User: What is the target?

Reply: It is NudL, a putative Nudix hydrolase from the Asgard group, or possibly one domain of it.

User: These are the target and the starting minibinder. Where do they meet?

Target: MNLLANLGELLEPIDSSIEAPMNFRLAAVLVPIFYEEEKILFTKRTENLSHHQGQISFPGGRYDESDGNLVETALRETQEEVGIDRKFIHILGSLNPLFATSLHYVYPLVAFVSEDVKLKLNPAEVEETFFAKIDQLMLPENHLSGLFSNQEYMYYSVGKYKIWGLTHLILTDLLKRLKRK

Binder: SLKEIEEKAKSIEDLLKLLIEEIQELLSKSKPPEAQKRFAELSGALEEVVKVIYENPDKFPELFQ

Backbone model:
């Protein structure tokens, strides 16, 4: 049985009325699942500034008034950051929105990418990308704890990469849903 | 409790993080009336922290790029 069969039934329907509470800024990310190989695309942010350099994230960004809705935000940012044209992206639904310490209320949208597209990275925003197989992310030996400033944190280990923070929370939500099948 | 969170916090950014964690944990367990009151307390505190950050953009430059 395909691990991704009926994934849309496990997701929340897209909520077009979502608003950011408590003066947070609205944002969206795309969780891009390459269906044929059952793998997820991640980005490593360019090391230049304000945030933690080298942080692993999904494609996405802040809502802009010209977007009109968060699906458009996710699609626009994905094309801008990694060059995937929206015609290759099929939105299935959403995961639970999250508060980020960057003062964003983040709406994660789960999508299938219909074919193996050639990525075109925007080096101003994305240093590199990598893929992680979903069955590997589900292995307990790849879901670990570590220490940062004497505080324990959880992460997913993928080769040299550690997926932690907001991205870890989003990925954990997805994997929990997949495990309930 | 809110008081315990405030006592643990070492900075406004730390308080922001702790409040976000508590609210997200509360929402994951969802509802009944007790949860609603607790949510209102945490939401009020979080909103105040966000207001302080917005009122002091020079002190939090990473958040305003």
């Amino acid at each position: 049985m395909n691990l991704l069969a009926n994934l849309g039934e496990l997701l929340e329907p897209i909520d077009s009325s979502i608003e950011a509470p408590m003066n947070f800024r609205l944002a969206a990310v795309l969780v891009p699942i390459f269906y044929e190989e059952e793998k997820i695309l991640f980005t490593k942010r360019t090391e230049n500034l304000s945030h933690h350099q080298g942080q692993i994230s999904f494609p996405g960004g802040r809502y802009d008034e010209s977007d009109g809705n968060l699906v458009e935000t996710a699609l626009r940012e994905t094309q801008e950051e990694v060059g995937i044209d929206r015609k290759f992206i099929h939105i299935l639904g959403s995961l639970n929105p999250l508060f980020a310490t960057s003062l964003h209320y983040v709406y994660p949208l789960v999508a299938f990418v219909s074919e193996d597209v050639k990525l075109k990275l925007n080096p101003a925003e994305v240093e590199e990308t990598f893929f992680a197989k979903i069955d590997q992310l589900m292995l307990p030996e790849n879901h670990l704890s570590g220490l940062f400033s004497n505080q324990e944190y959880m992460y997913y280990s993928v080769g040299k990469y550690k997926i932690w923070g907001l991205t870890h929370l989003i990925l954990t939500d997805l994997l929990k849903r997949l495990k309930r099948k | 409790s809110l008081k315990e969170i405030e006592e643990k916090a070492k900075s406004i950014e730390d308080l922001l993080k702790l409040l976000i964690e508590e609210i997200q944990e509360l929402l994951s367990k969802s509802k009944p009336p007790e949860a609603q009151k607790r949510f209102a307390e945490l939401s009020g505190a979080l909103e105040e922290v966000v207001k302080v950050i917005y009122e002091n953009p020079d002190k939090f430059p990473e958040l305003f790029q």

Reply: The binder's second and third helices and its tail cover a largely hydrophobic site, formed mainly by the target's M22 to R25 and L98 to L103. Every structure and outcome here is a computed prediction, with no experimental check.

User: What does the mutant with I20V and Q65E do?

Reply: It is predicted to improve binding and becomes the incumbent, the design that subsequent mutants build on. On helix 2, I20 rests against the target's F24, F99 and T101; the smaller valine trades F24 for A100. In the tail, Q65 grazes the target's S50, while glutamate finds no lasting contact. Neither substitution can be credited alone.

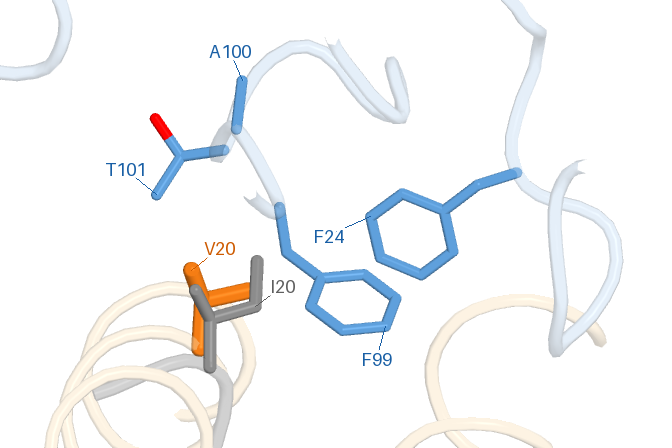
I20V beside the target's F24, F99, A100 and T101, with the old side chain gray, the new one orange and target residues blue. Here and below, any dashes link polar atoms that lie close in one sampled model; only those that persist from model to model count as bonds in the text.

User: What about V20S with Y54H?

Reply: The pair is predicted to be very harmful, leaving no reliable binding mode. Serine puts a polar group where valine meets the target's F99. On helix 3, histidine may be too short to replace Y54, which hydrogen-bonds to the target's N23 backbone and leans on L103.

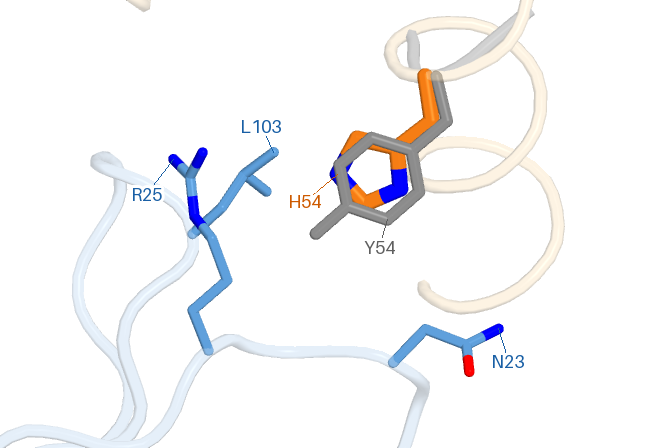
Y54H overlaid on the earlier pose, with the target's N23, R25 and L103.

User: And Q24R with E65A?

Reply: Affinity is expected to fall sharply, and the binder cannot be placed with confidence. Its Q24 lies against the target's L98 and F99 and hydrogen-bonds to the F99 backbone, an arrangement a long, charged arginine may not fit. E65 has no stable contact to lose, making position 24 the likelier cause.

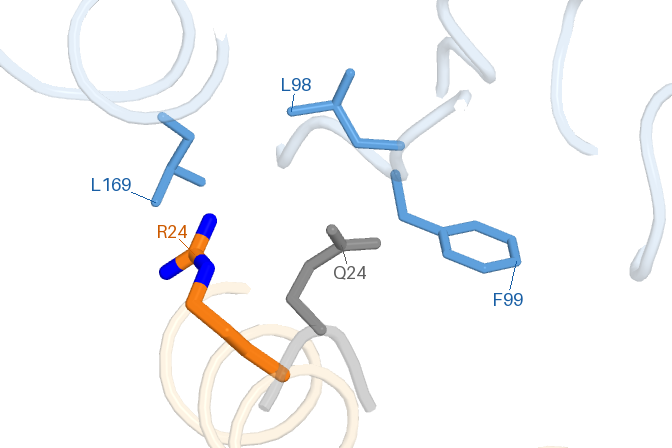
Q24R overlaid on the earlier pose, with the target's L98, F99 and L169.

User: How do K17R and Q24N fare?

Reply: The modelled interface improves, so both substitutions enter the incumbent. On helix 2, arginine keeps lysine's contact with the target's T101 and hydrogen bond to Q151. Asparagine keeps the bond to the target's F99 backbone and touches L169 instead of L98. The shorter amide may suit this gap, though its contribution is not isolated.

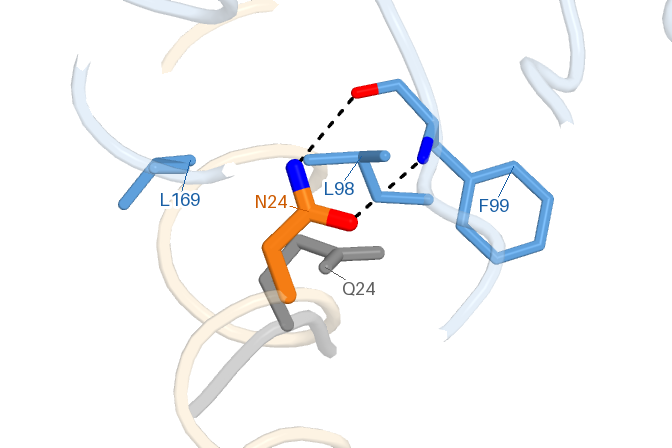
Q24N with the target's L98, F99 and L169.

User: What happens with L16E and S43G?

Reply: They are predicted to impair binding severely, and no dependable pose emerges. L16, on helix 2, covers the target's T101 and L103, where burying a charge would probably be costly. Glycine removes the side chain touching the target's M22 and may loosen helix 3.

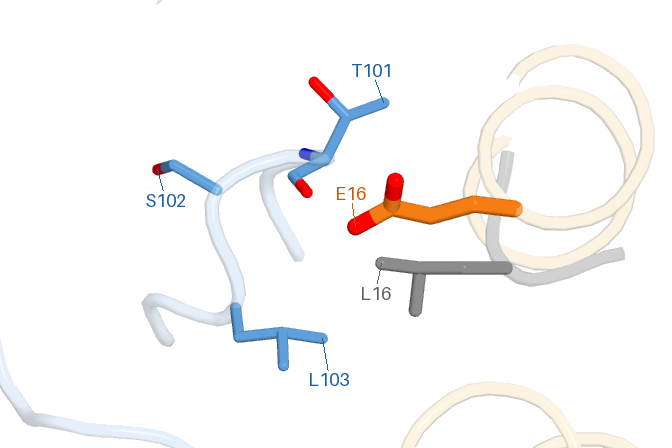
L16E near the target's T101, S102 and L103.

User: What about L27F with L46A?

Reply: This mutant is expected to reduce affinity. Phenylalanine at 27, on helix 2, meets the target's F99 as leucine does. On helix 3, however, L46 covers the target's M22 and F24, whereas alanine only brushes M22. Several neighbouring contacts rearrange, but apparently do not make up for the lost hydrophobic cover.

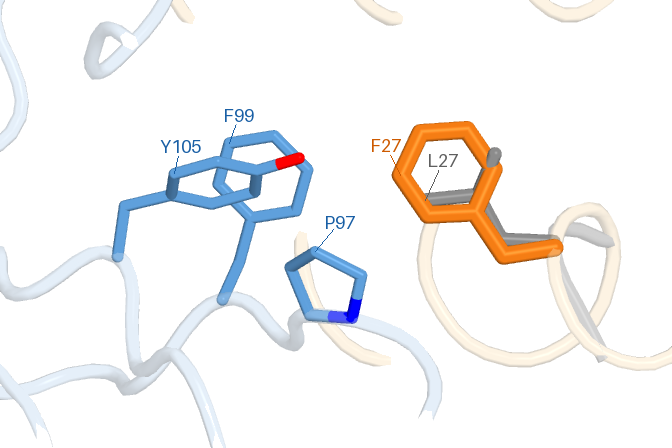
L27F near the target's P97, F99 and Y105.

User: And N24V with L46W?

Reply: The modelled interface deteriorates badly. Valine touches the target's F24 and F99 to T101, but the hydrogen bond to F99 is gone. Tryptophan adds a bond to the target's M22 backbone and reaches L103. The pose shifts, perhaps to accommodate the large ring, pulling the binder's L16 and R17 off the target's T101.

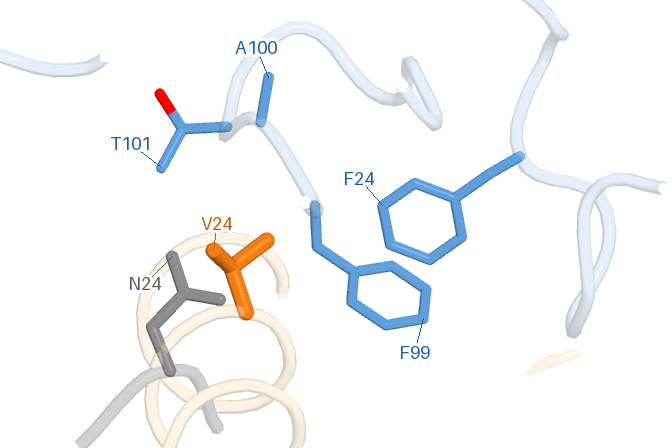
N24V with the target's F24, F99, A100 and T101, the old binder overlaid on the new pose.

User: How about L16Y and Y54V?

Reply: Together they are predicted to be highly harmful. Tyrosine at 16 retains leucine's contacts, reaches the target's F24 and hydrogen-bonds to its T101 backbone. Valine at 54 loses the bond to the target's N23 and scarcely reaches L103, and the binder's L63 loses its backbone bond to the target's R25. Those losses may outweigh the gains.

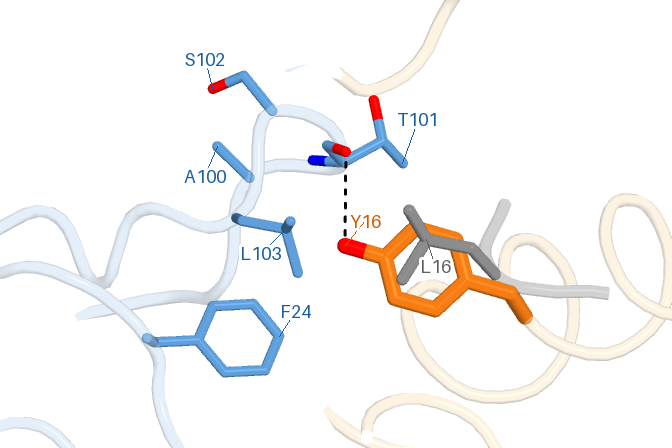
L16Y with the target's F24 and A100 to L103.

User: What do R17K and V20I do?

Reply: They are predicted to be harmless, with no gain, so the incumbent stays. Lysine keeps the target's T101 and Q151 engaged, and isoleucine swaps its A100 for F24. The binder's L16 slips off T101 while its E62 meets the target's H51. Both starting residues therefore seem acceptable alongside the binder's N24.

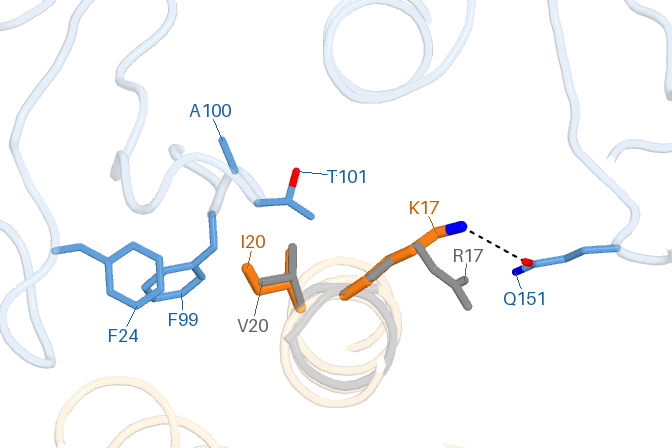
V20I and R17K with the target's F24, F99, A100, T101 and Q151.

User: And S43D with V50T?

Reply: Binding is predicted to weaken. Aspartate touches the target's M22 as serine does. On helix 3, threonine keeps valine's contact with the target's F24 and adds hydrogen bonds to N23 and the M22 backbone. These may not repay the cost of stripping water from polar groups on a greasy patch.

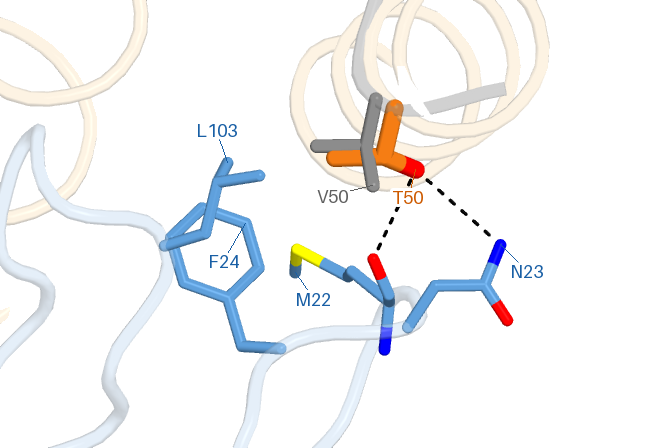
V50T with the target's M22, N23, F24 and L103.

User: What about I23K and L46F?

Reply: A large drop in affinity is expected. Lysine replaces helix 2's isoleucine against the target's F99, bringing charge near a nonpolar ring. Phenylalanine at 46 adds F99 to leucine's contacts, but the binder's S43 leaves the target's M22. Charge, crowding or both could be responsible.

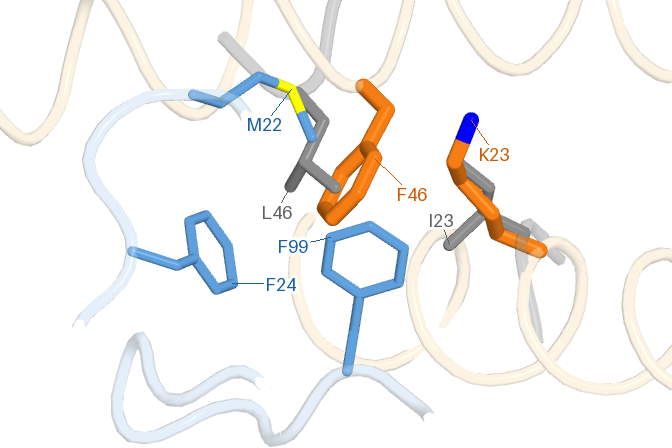
L46F and I23K with the target's M22, F24 and F99.

User: How do R17Q and L27I compare?

Reply: The modelled interface is about as good as the incumbent's, which is retained. Glutamine stays on the target's T101 without bonding to Q151, while isoleucine extends from the target's F99 to N96 and L98. Either the Q151 bond matters little or the added packing offsets it.

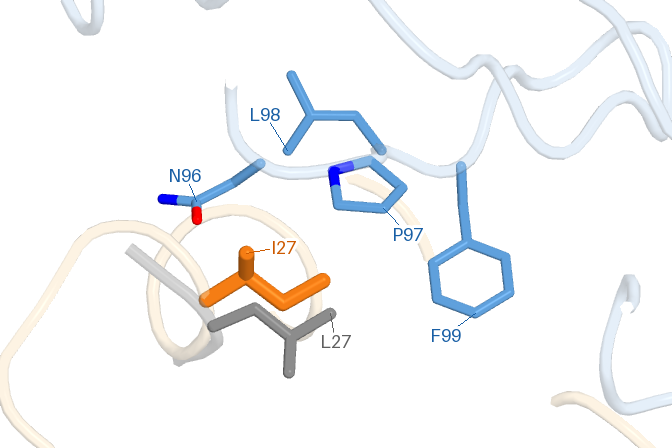
L27I with the target's N96, P97, L98 and F99.

User: And N24Y with V50Y?

Reply: These substitutions are predicted to impair binding greatly, with no trustworthy pose. Large rings replace a small amide bonded to the target's F99 backbone and a compact valine on its F24. Either might prop the helices away from the surface.

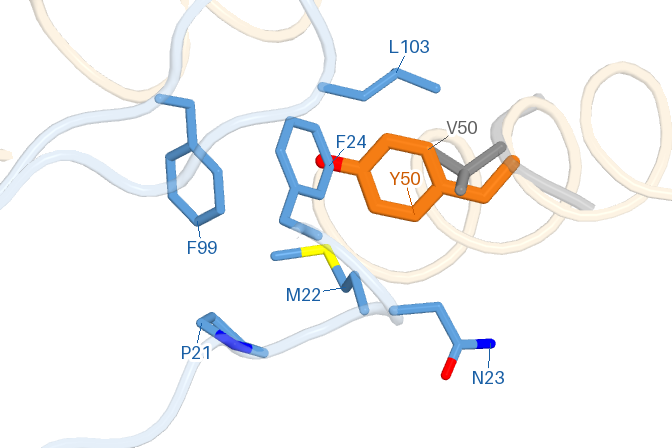
V50Y overlaid on the earlier pose, with the target's P21 to F24, F99 and L103.

User: What happens with L16S and E47F?

Reply: The modelled interface deteriorates. Serine loses the target's T101 and hardly touches L103, and the neighbouring binder R17 loses its bond to Q151. On helix 3, phenylalanine meets the target's M22 just as glutamate does. Lost packing at 16 is the more evident explanation.

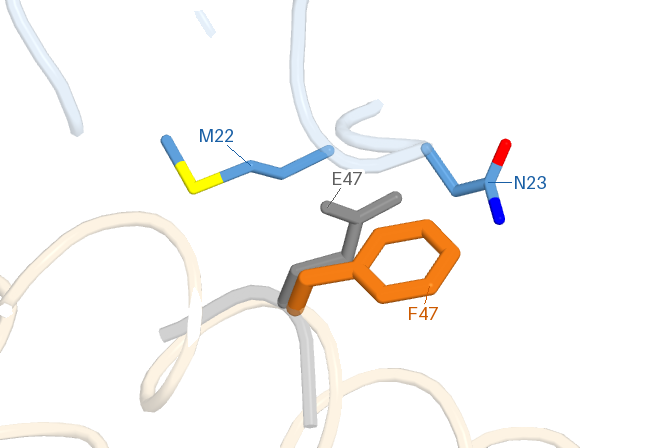
E47F with the target's M22 and N23.

User: What about L16M and E47D?

Reply: This pair is predicted to be harmless but no better, and is not kept. Methionine covers the target's T101 and L103 like leucine, and aspartate still touches M22. A flexible hydrophobic side chain seems sufficient at 16.

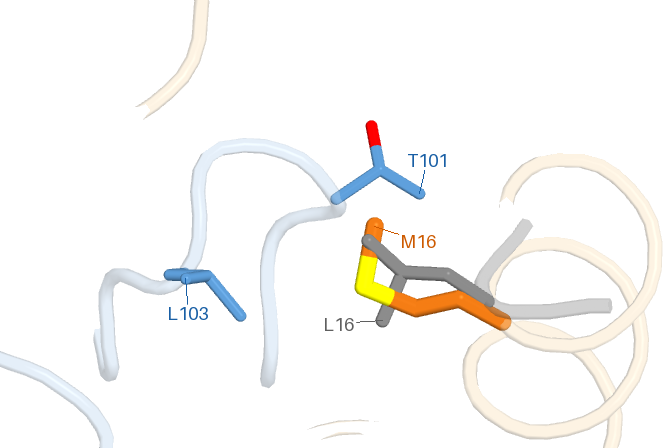
L16M with the target's T101 and L103.

User: And R17K with L46I?

Reply: Affinity is expected to stay about level, leaving the incumbent in place. Lysine touches the target's T101 without bonding to Q151, again suggesting that bond is dispensable. Isoleucine preserves leucine's size and its contacts with the target's M22 and F24.

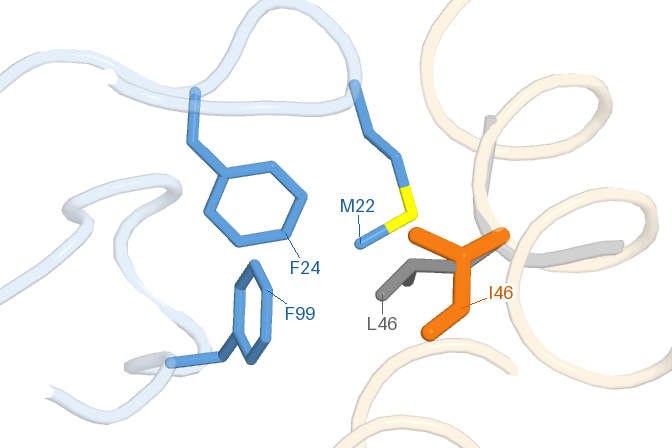
L46I with the target's M22, F24 and F99.

User: How does N24Y fare with I53F?

Reply: It is predicted to be severely harmful, and the binder's position becomes uncertain. Tyrosine again displaces the amide bonded to the target's F99. Position 53, on helix 3, adjoins the target's L103 in the starting design and now gains bulk. Both N24Y mutants lose their pose, which implicates tyrosine without clearing its partners.

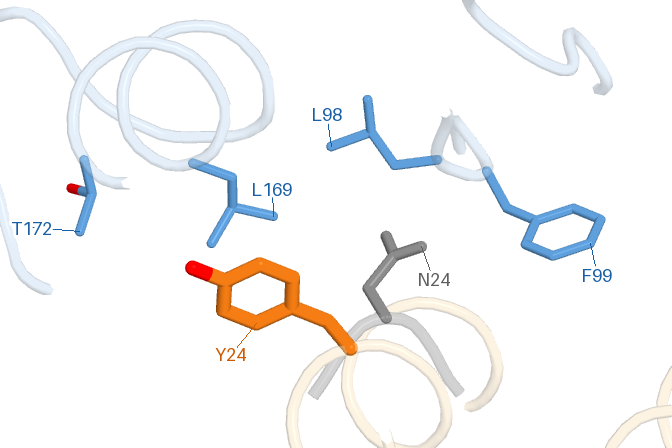
N24Y overlaid on the earlier pose, with the target's L98, F99, L169 and T172.

User: What about L27M and K31I?

Reply: They are expected to enhance affinity, and this mutant becomes the incumbent. Methionine lies on the target's F99 as leucine does, while loop position 31 makes no persistent contact with either side chain. The binder's V20 loses the target's A100. These contacts do not explain the gain.

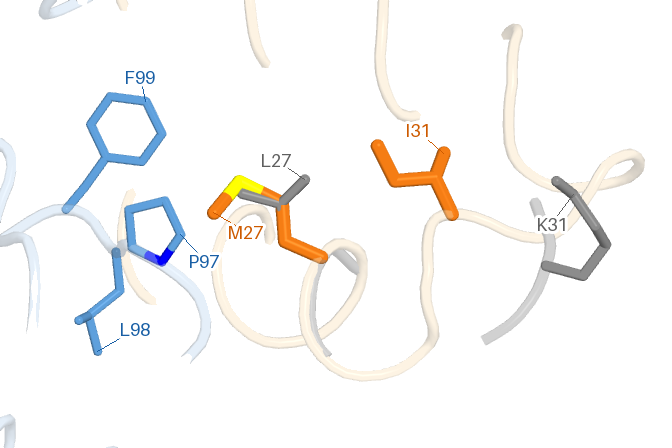
L27M and K31I with the target's P97, L98 and F99.

User: Which design is best overall?

Reply: That one, carrying K17R, I20V, Q24N, L27M, K31I and Q65E. It is predicted to bind far better than the start, with a confidently modelled interface. In this complex, its E65 hydrogen-bonds to the target's S50 and H51, and its R17 touches T101 without bonding to Q151.

Final binder: SLKEIEEKAKSIEDLLRLLVEEINELMSKSIPPEAQKRFAELSGALEEVVKVIYENPDKFPELFE

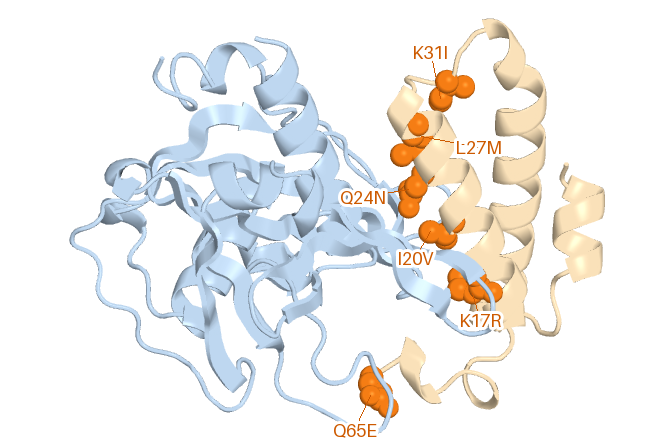
The whole final complex, with the target pale blue, the binder pale orange and side chains that differ from the start as orange spheres.

User: What does this target want from a binder?

Reply: The predictions favor medium-sized hydrophobic side chains anchored by hydrogen bonds to the target's backbone, though paired substitutions make each preference an inference.

On helix 2, they favor leucine or methionine at 16 over the target's T101 and L103. Around its F99, they favor valine or isoleucine at 20, isoleucine at 23 and an aliphatic residue such as methionine at 27. Binder position 24 suits an amide, particularly asparagine, bonded to the F99 backbone, while 17 accepts arginine, lysine or glutamine.

On helix 3, they favor serine at 43, leucine or isoleucine at 46, an acid at 47 and valine at 50 against the target's M22 and F24. The binder's Y54 and L63 hold the bonds to the target's N23 and R25.

They disfavor charged or small polar replacements in the hydrophobic patch, shrinking binder positions 46 or 54, giving up the amide at 24, and aromatic bulk at 24, 46 or 50, even where a substitution adds contacts.